Researcher: A tryptophan stands out in one loop of the site on our target, an MmcQ/YjbR family DNA-binding protein from Bacillota.

The target sequence is: MTFQETISAYIQERYQITPDFPFKKHPDYLVFRHPRNAKWFALIMPLDAQLLGATENKQLTILTVKLAPELIALLKNQPGYFPAYHMNKEHWLSLSEEIPLSQVFSFIDESYQRSY

The starting binder, a nanobody, is: DVQLVESGGGSVQAGGSLRLSCAASGKRLYDLTAGWFRQAPGKEREGVAAGREPGELTYYADSVKGRFTVSLDNAENTVYLQMNSLKPEDTALYYCAATDDLMISKLSPKNFDYWGQGTQVTVSS

Computed backbone of the complex, before any changes:
Amino acid sequence: MTFQETISAYIQERYQITPDFPFKKHPDYLVFRHPRNAKWFALIMPLDAQLLGATENKQLTILTVKLAPELIALLKNQPGYFPAYHMNKEHWLSLSEEIPLSQVFSFIDESYQRSY
Amino acid sequence: DVQLVESGGGSVQAGGSLRLSCAASGKRLYDLTAGWFRQAPGKEREGVAAGREPGELTYYADSVKGRFTVSLDNAENTVYLQMNSLKPEDTALYYCAATDDLMISKLSPKNFDYWGQGTQVTVSS
């Protein structure tokens, strides 16, 4: 399963939420939102790694989530984490598939609670 | 199918304040990046301010930072521009604009898909 498929399956099993695709010019970007208030808690964006500051032109899929600012400050310069792409960089963090899934799921759960 | 209707333009003395409103229809504002552009006579249309509530993202032109505030009211589906400490050089036709894509690092008219008709702001000395 791809990184996107794995995350989507986790969110569907745990929260019974399917993603939507609000971006006309980026139909492969997807958003998970709370059904009651439409607030976003997770975004999945396949993109060129050069948009994140990488030197190589390669496809990368990132997950972007809302976390505690002090946790973001700790993580943002570690391998596999990136300053949030097109989101407030103090409250959101982007991460790649090299991050262990147990941590990824924990961050999704924290973002879910913080965005409610 | 998104429609944007501006209001609140007018004439004001330098140092005064004005609030522009832009009512959006056809799509939830929460799903849009929305903001304001302006065009003075003989000049190119330039970005003023824009925002997207999810992700808490705002952008301002350097010339308006600290004086203008963009805000989005999802309950009213309305974008506002609060303009304080107005200067004669703020005189322009102000356009509401929106896109259903992610906003990139600068405000370019090419990145916005939906446009209002414009509202005139005139600041006298």

Modeller: All the structures and binding effects here are computed rather than measured. Numbering is sequential along each chain, not by an antibody scheme. Each mutant is made from and compared with the parent sequence, the best binder so far.

Researcher: With serine in place of Gly55 and valine in place of Met103, is the binder stronger or weaker?

Modeller: Stronger, by prediction, so both swaps stay. Ser55 in CDR2 keeps the backbone hydrogen bond to target Asn88 and adds packing against Met87. In CDR3, Val103 rests on target His86 instead of hydrogen-bonding to it, and binder Arg52 loses its bond there too. Neither swap can be credited alone.

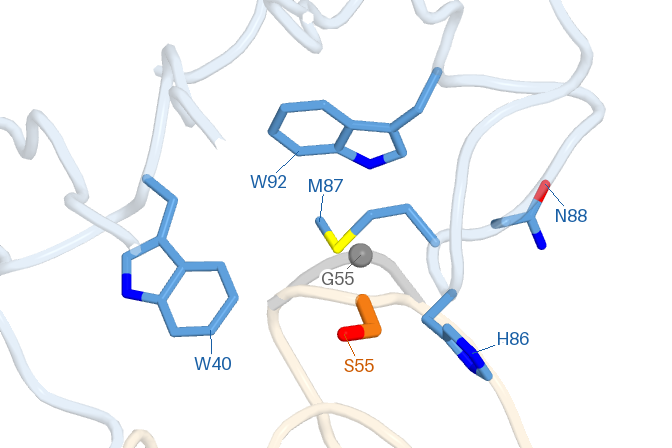
Serine in place of Gly55 near target Met87 and Asn88, with the old residue gray, the new orange and the target's blue. Dashes in these pictures mark polar contacts in a single prediction; the text goes by what most predictions agree on, which may be fewer bonds.

Researcher: Stronger, weaker or unchanged: alanine in place of Pro54, aspartate in place of Glu56 and glutamate in place of Asp100?

Modeller: Predicted stronger, and all three carry forward. Ala54 still touches target Trp40, and Glu100 keeps a salt bridge to Lys24. The shorter Asp56 holds target Asn88 but loses Lys66 and His91. Binder Asp101 gains contacts with target Phe23 and Lys24, which may outweigh the losses.

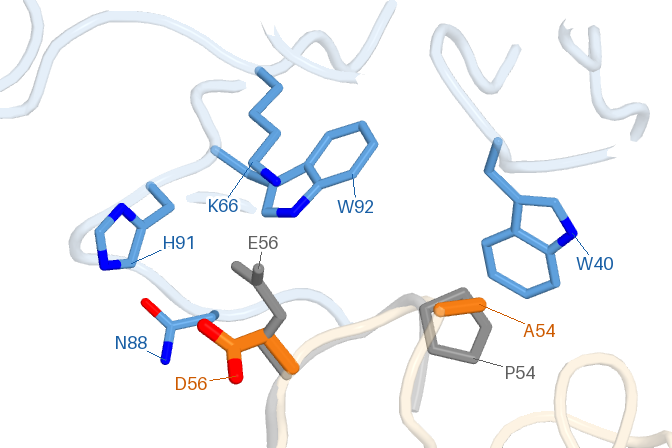
Aspartate in place of Glu56 and alanine in place of Pro54, near target Trp40, Lys66 and Asn88.

Researcher: Does glycine in place of Asp56, with leucine in place of Asp101, bind more tightly or more loosely?

Modeller: Far more loosely, as modelled, with no reliable pose. In the parent sequence, Asp56 meets target Asn88, and Asp101 hydrogen-bonds to the backbone of target Lys24 and Lys25, which a leucine side chain cannot do.

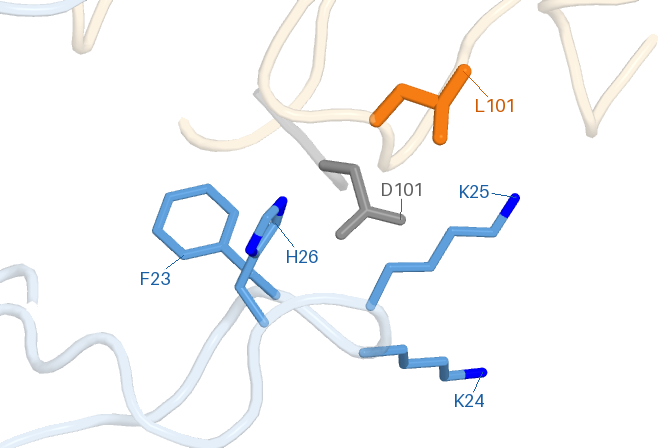
Leucine in place of Asp101, near target Phe23, Lys24 and Lys25.

Researcher: What are serine in place of Asp56, isoleucine in place of Val103 and aspartate in place of Lys110 likely to do?

Modeller: They are expected to diminish binding. Ser56 retains the contacts with target Asn88, and the other two positions only graze the target before and after, so the contacts don't explain it.

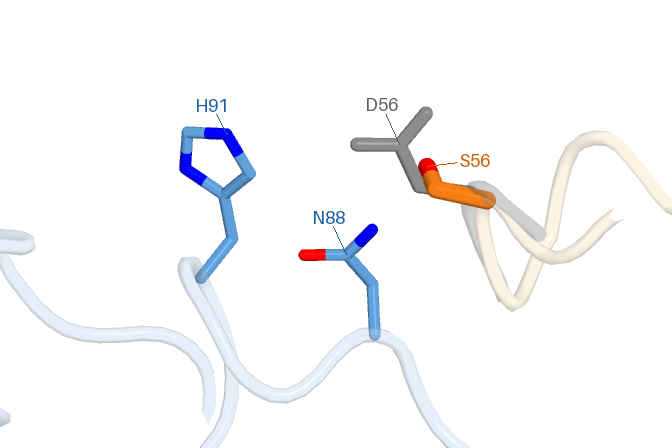
Serine in place of Asp56, near target Asn88 and His91.

Researcher: Which describes asparagine in place of each of Asp56, Leu57 and Leu102: stronger or weaker?

Modeller: Much weaker in the prediction, which cannot settle on a pose. Leu57 normally lies against target His86, Met87 and Asn88, and Leu102 against target Phe23, Tyr29 and His86. Polar amides probably suit those rings and the methionine poorly.

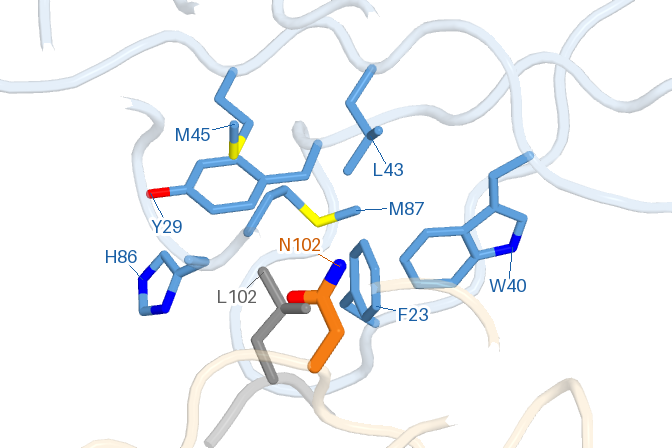
Asparagine in place of Leu102, laid onto the parent's pose near target Phe23, Tyr29 and His86.

Researcher: How would you sort valine in place of Arg52, serine in place of Leu57 and threonine in place of Glu100?

Modeller: Under far weaker predicted binding. Its placement is uncertain, but shorter side chains may forfeit Arg52's packing on target Trp40, Leu57's on the target's His86 loop, and Glu100's salt bridge to target Lys24.

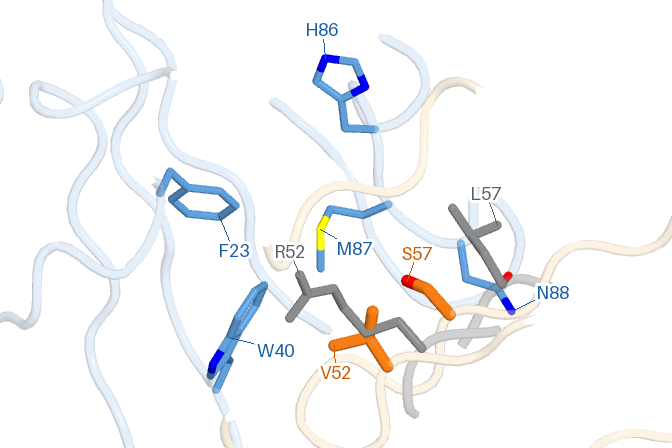
Serine in place of Leu57 and valine in place of Arg52, near target Trp40, His86 and Met87.

Researcher: Is binding tighter or looser with tryptophan in place of Tyr30, serine in place of Asp56 and leucine in place of Asn111?

Modeller: Much looser, as computed. In CDR1, Trp30 engages target Ala38 but loses tyrosine's packing and backbone bond with Trp40. Ser56 leaves target Asn88 for Lys39, and Leu111 drops a hydrogen bond to target Lys25. Any of these could contribute.

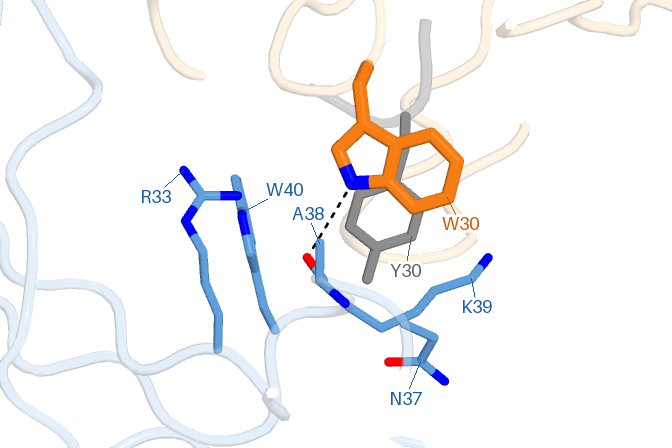
Tryptophan in place of Tyr30, near target Ala38, Lys39 and Trp40.

Researcher: What's the likely effect of tyrosine in place of Arg52, isoleucine in place of Glu100 and alanine in place of Asp101?

Modeller: A large predicted loss of binding, without a dependable pose. Two acidic side chains disappear beside target Lys24 and Lys25, plausibly spoiling the charge match, while the residue resting on target Trp40 also changes.

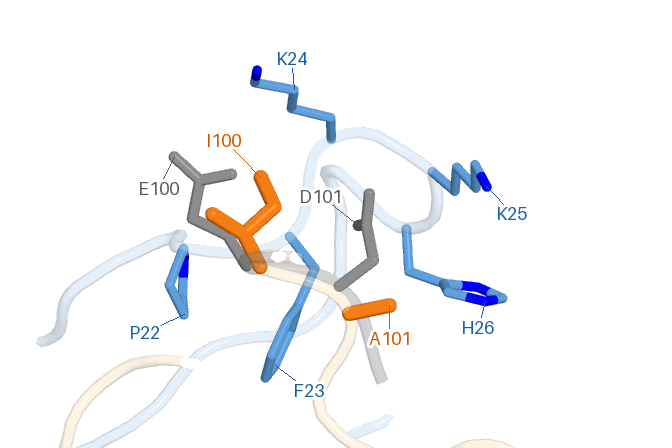
Alanine in place of Asp101 and isoleucine in place of Glu100, laid onto the parent's pose near target Lys24 and Lys25.

Researcher: Does asparagine in place of Asp31 make a stronger binder or a weaker one?

Modeller: A far weaker one, by prediction. This CDR1 residue's salt bridge with target Arg33 becomes a hydrogen bond, and binder Asp101 loses some packing. Since asparagine is nearly the same size, the missing charge is the likely cause.

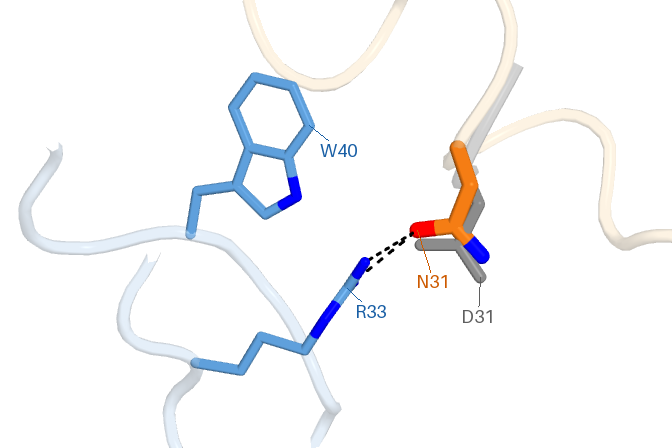
Asparagine in place of Asp31, near target Arg33 and Trp40.

Researcher: Stronger, weaker or unchanged: histidine in place of Asp56 and valine in place of Asp101?

Modeller: Predicted much weaker, with no trustworthy placement. Valine's side chain cannot reproduce Asp101's hydrogen bonds to the target's lysine loop, though histidine might also disturb the contact with target Asn88.

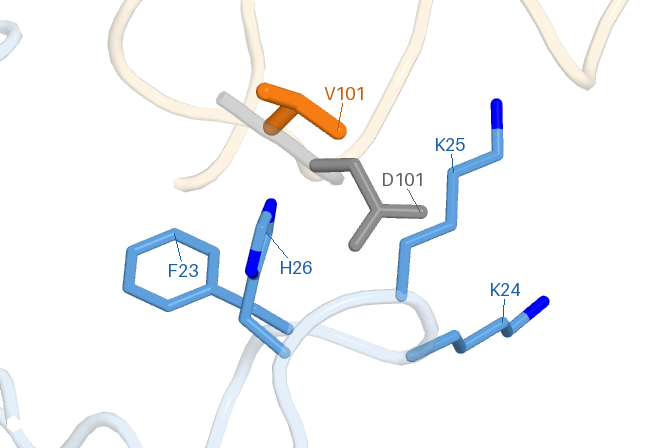
Valine in place of Asp101, laid onto the parent's pose near target Lys24 and Lys25.

Researcher: Does tryptophan in place of Arg28 tighten or loosen binding?

Modeller: It tightens modelled binding and joins the parent sequence. Arg28 in CDR1 hydrogen-bonds to the backbone of target Asn37 but sits near Arg33, another positive charge. Trp28 lies against target Ala38 instead, and binder Asp31 gains a hydrogen bond to target Trp40. New packing and less repulsion may both help.

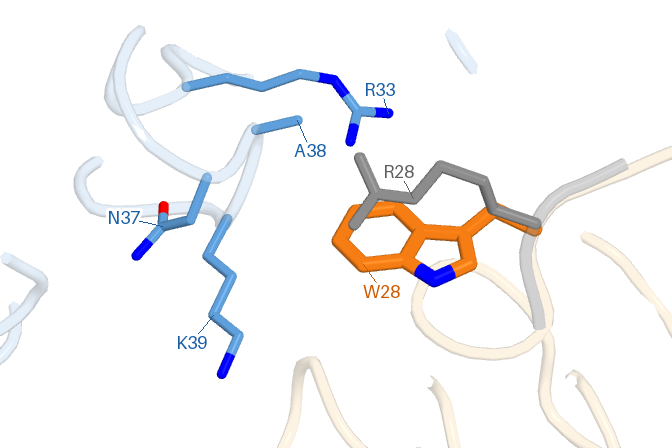
Tryptophan in place of Arg28, near target Arg33, Asn37 and Ala38.

Researcher: What are glycine in place of Ser55 and aspartate in place of Glu100 likely to do?

Modeller: Diminish binding, the prediction says. Gly55 gives up packing on target Met87 and a hydrogen bond to the His86 backbone. Position 100 hardly reaches the target either way, so losing serine seems the likelier cause, though it isn't isolated.

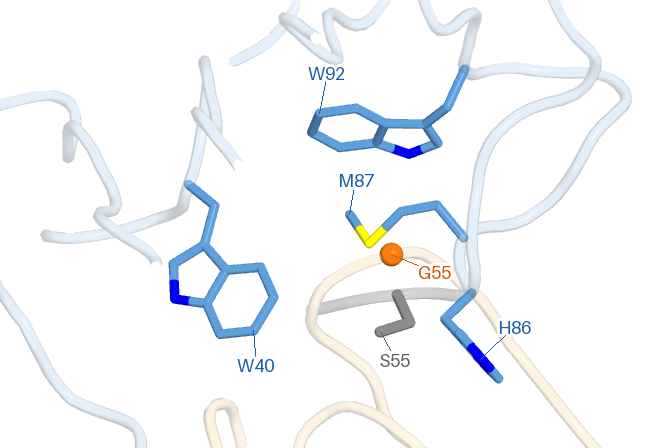
Glycine in place of Ser55, near target His86 and Met87.

Researcher: Is the mutant with isoleucine in place of Ala54 stronger or weaker?

Modeller: Far weaker, as computed. Ile54 reaches target Met87 and Trp92 as well as Trp40, but binder Arg52 loses target Trp40 and binder Leu57 loses target Asn88. The extra bulk seems to displace its neighbours.

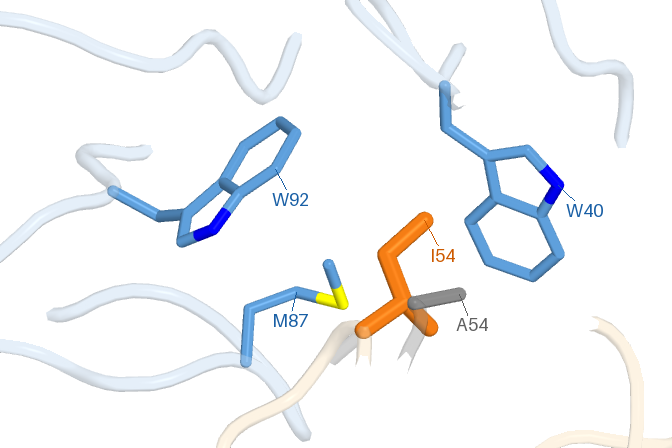
Isoleucine in place of Ala54, near target Trp40, Met87 and Trp92.

Researcher: Sort tyrosine in place of Arg52, on its own: stronger, weaker or no change?

Modeller: Much weaker in the prediction. Both side chains lie against target Trp40, so the contacts leave the drop unexplained.

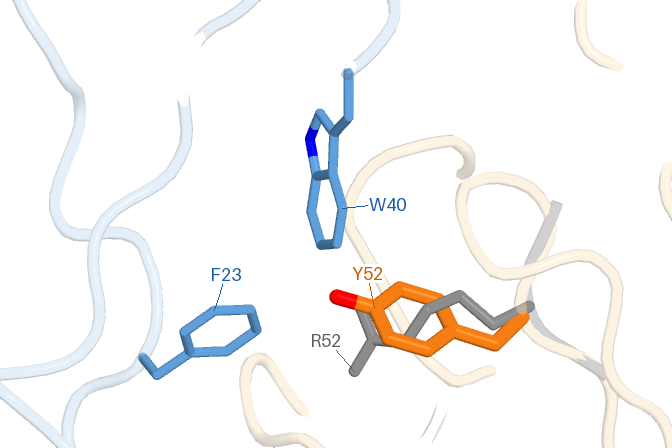
Tyrosine in place of Arg52, near target Phe23 and Trp40.

Researcher: Is binding tighter or looser with aspartate in place of Tyr30?

Modeller: Predicted far looser, and no convincing pose emerges. Tyr30 covers target Lys39 and Trp40 and hydrogen-bonds to the latter's backbone. Aspartate probably lacks the reach and surface to do both.

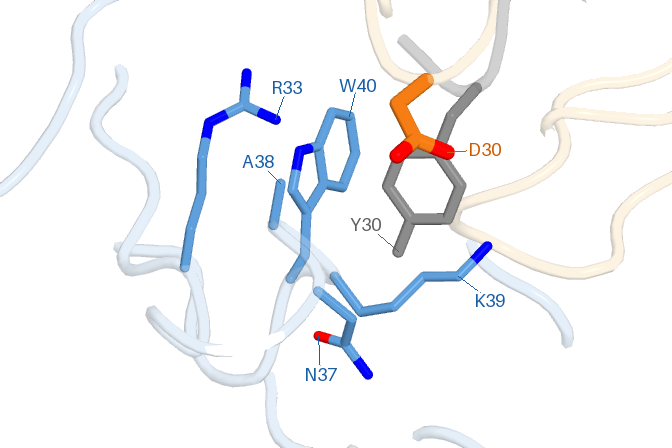
Aspartate in place of Tyr30, near target Lys39 and Trp40.

Researcher: What's likely with aspartate in place of Trp28, glycine in place of Ser55 and phenylalanine in place of Val103?

Modeller: Sharply diminished binding is expected. Asp28 loses target Ala38 and finds no steady partner, while Gly55 again loses target His86 and Met87. Phe103 adds target Tyr29 and Tyr85 to its His86 contact, and binder Asp56 gains a salt bridge to target Lys66, but these apparently don't compensate.

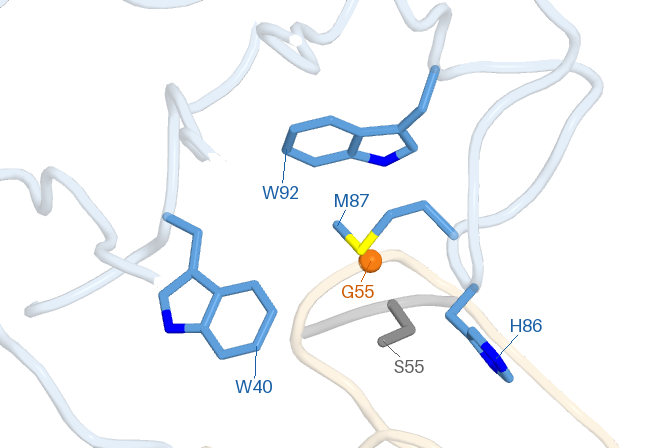
Glycine in place of Ser55, near target Trp40, His86 and Met87.

Researcher: Which design is best overall?

Modeller: The one carrying Trp28, Ala54, Ser55, Asp56, Glu100 and Val103, predicted to bind far better than the start, with a confidently modelled interface.

Its sequence is: DVQLVESGGGSVQAGGSLRLSCAASGKWLYDLTAGWFRQAPGKEREGVAAGREASDLTYYADSVKGRFTVSLDNAENTVYLQMNSLKPEDTALYYCAATEDLVISKLSPKNFDYWGQGTQVTVSS

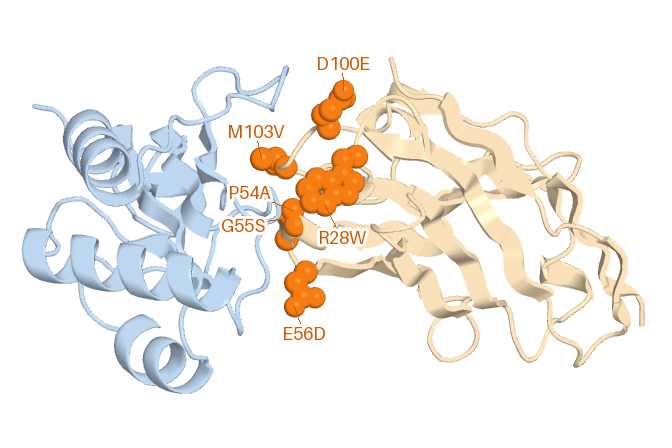
The whole final complex, with the target pale blue, the binder pale orange and side chains that differ from the start as orange spheres.

Researcher: What does this target want from a binder?

Modeller: The predictions favor surrounding target Trp40 with tyrosine at binder position 30, arginine at 52 and a small residue at 54. Near target Arg33, they favor a negative charge at binder position 31 and tryptophan over arginine at 28. Single swaps support each of these.

Less certainly, since the evidence comes from combined swaps, they favor binder Ser55, Asp56, Leu57 and Val103 along the target's His86 to Asn88 loop, hydrophobic Leu102 against target Phe23, and acidic Asp101 beside target Lys25. They argue against neutralizing binder Asp31 or Asp101, making those leucines polar, or crowding position 54, even when the bulk adds contacts.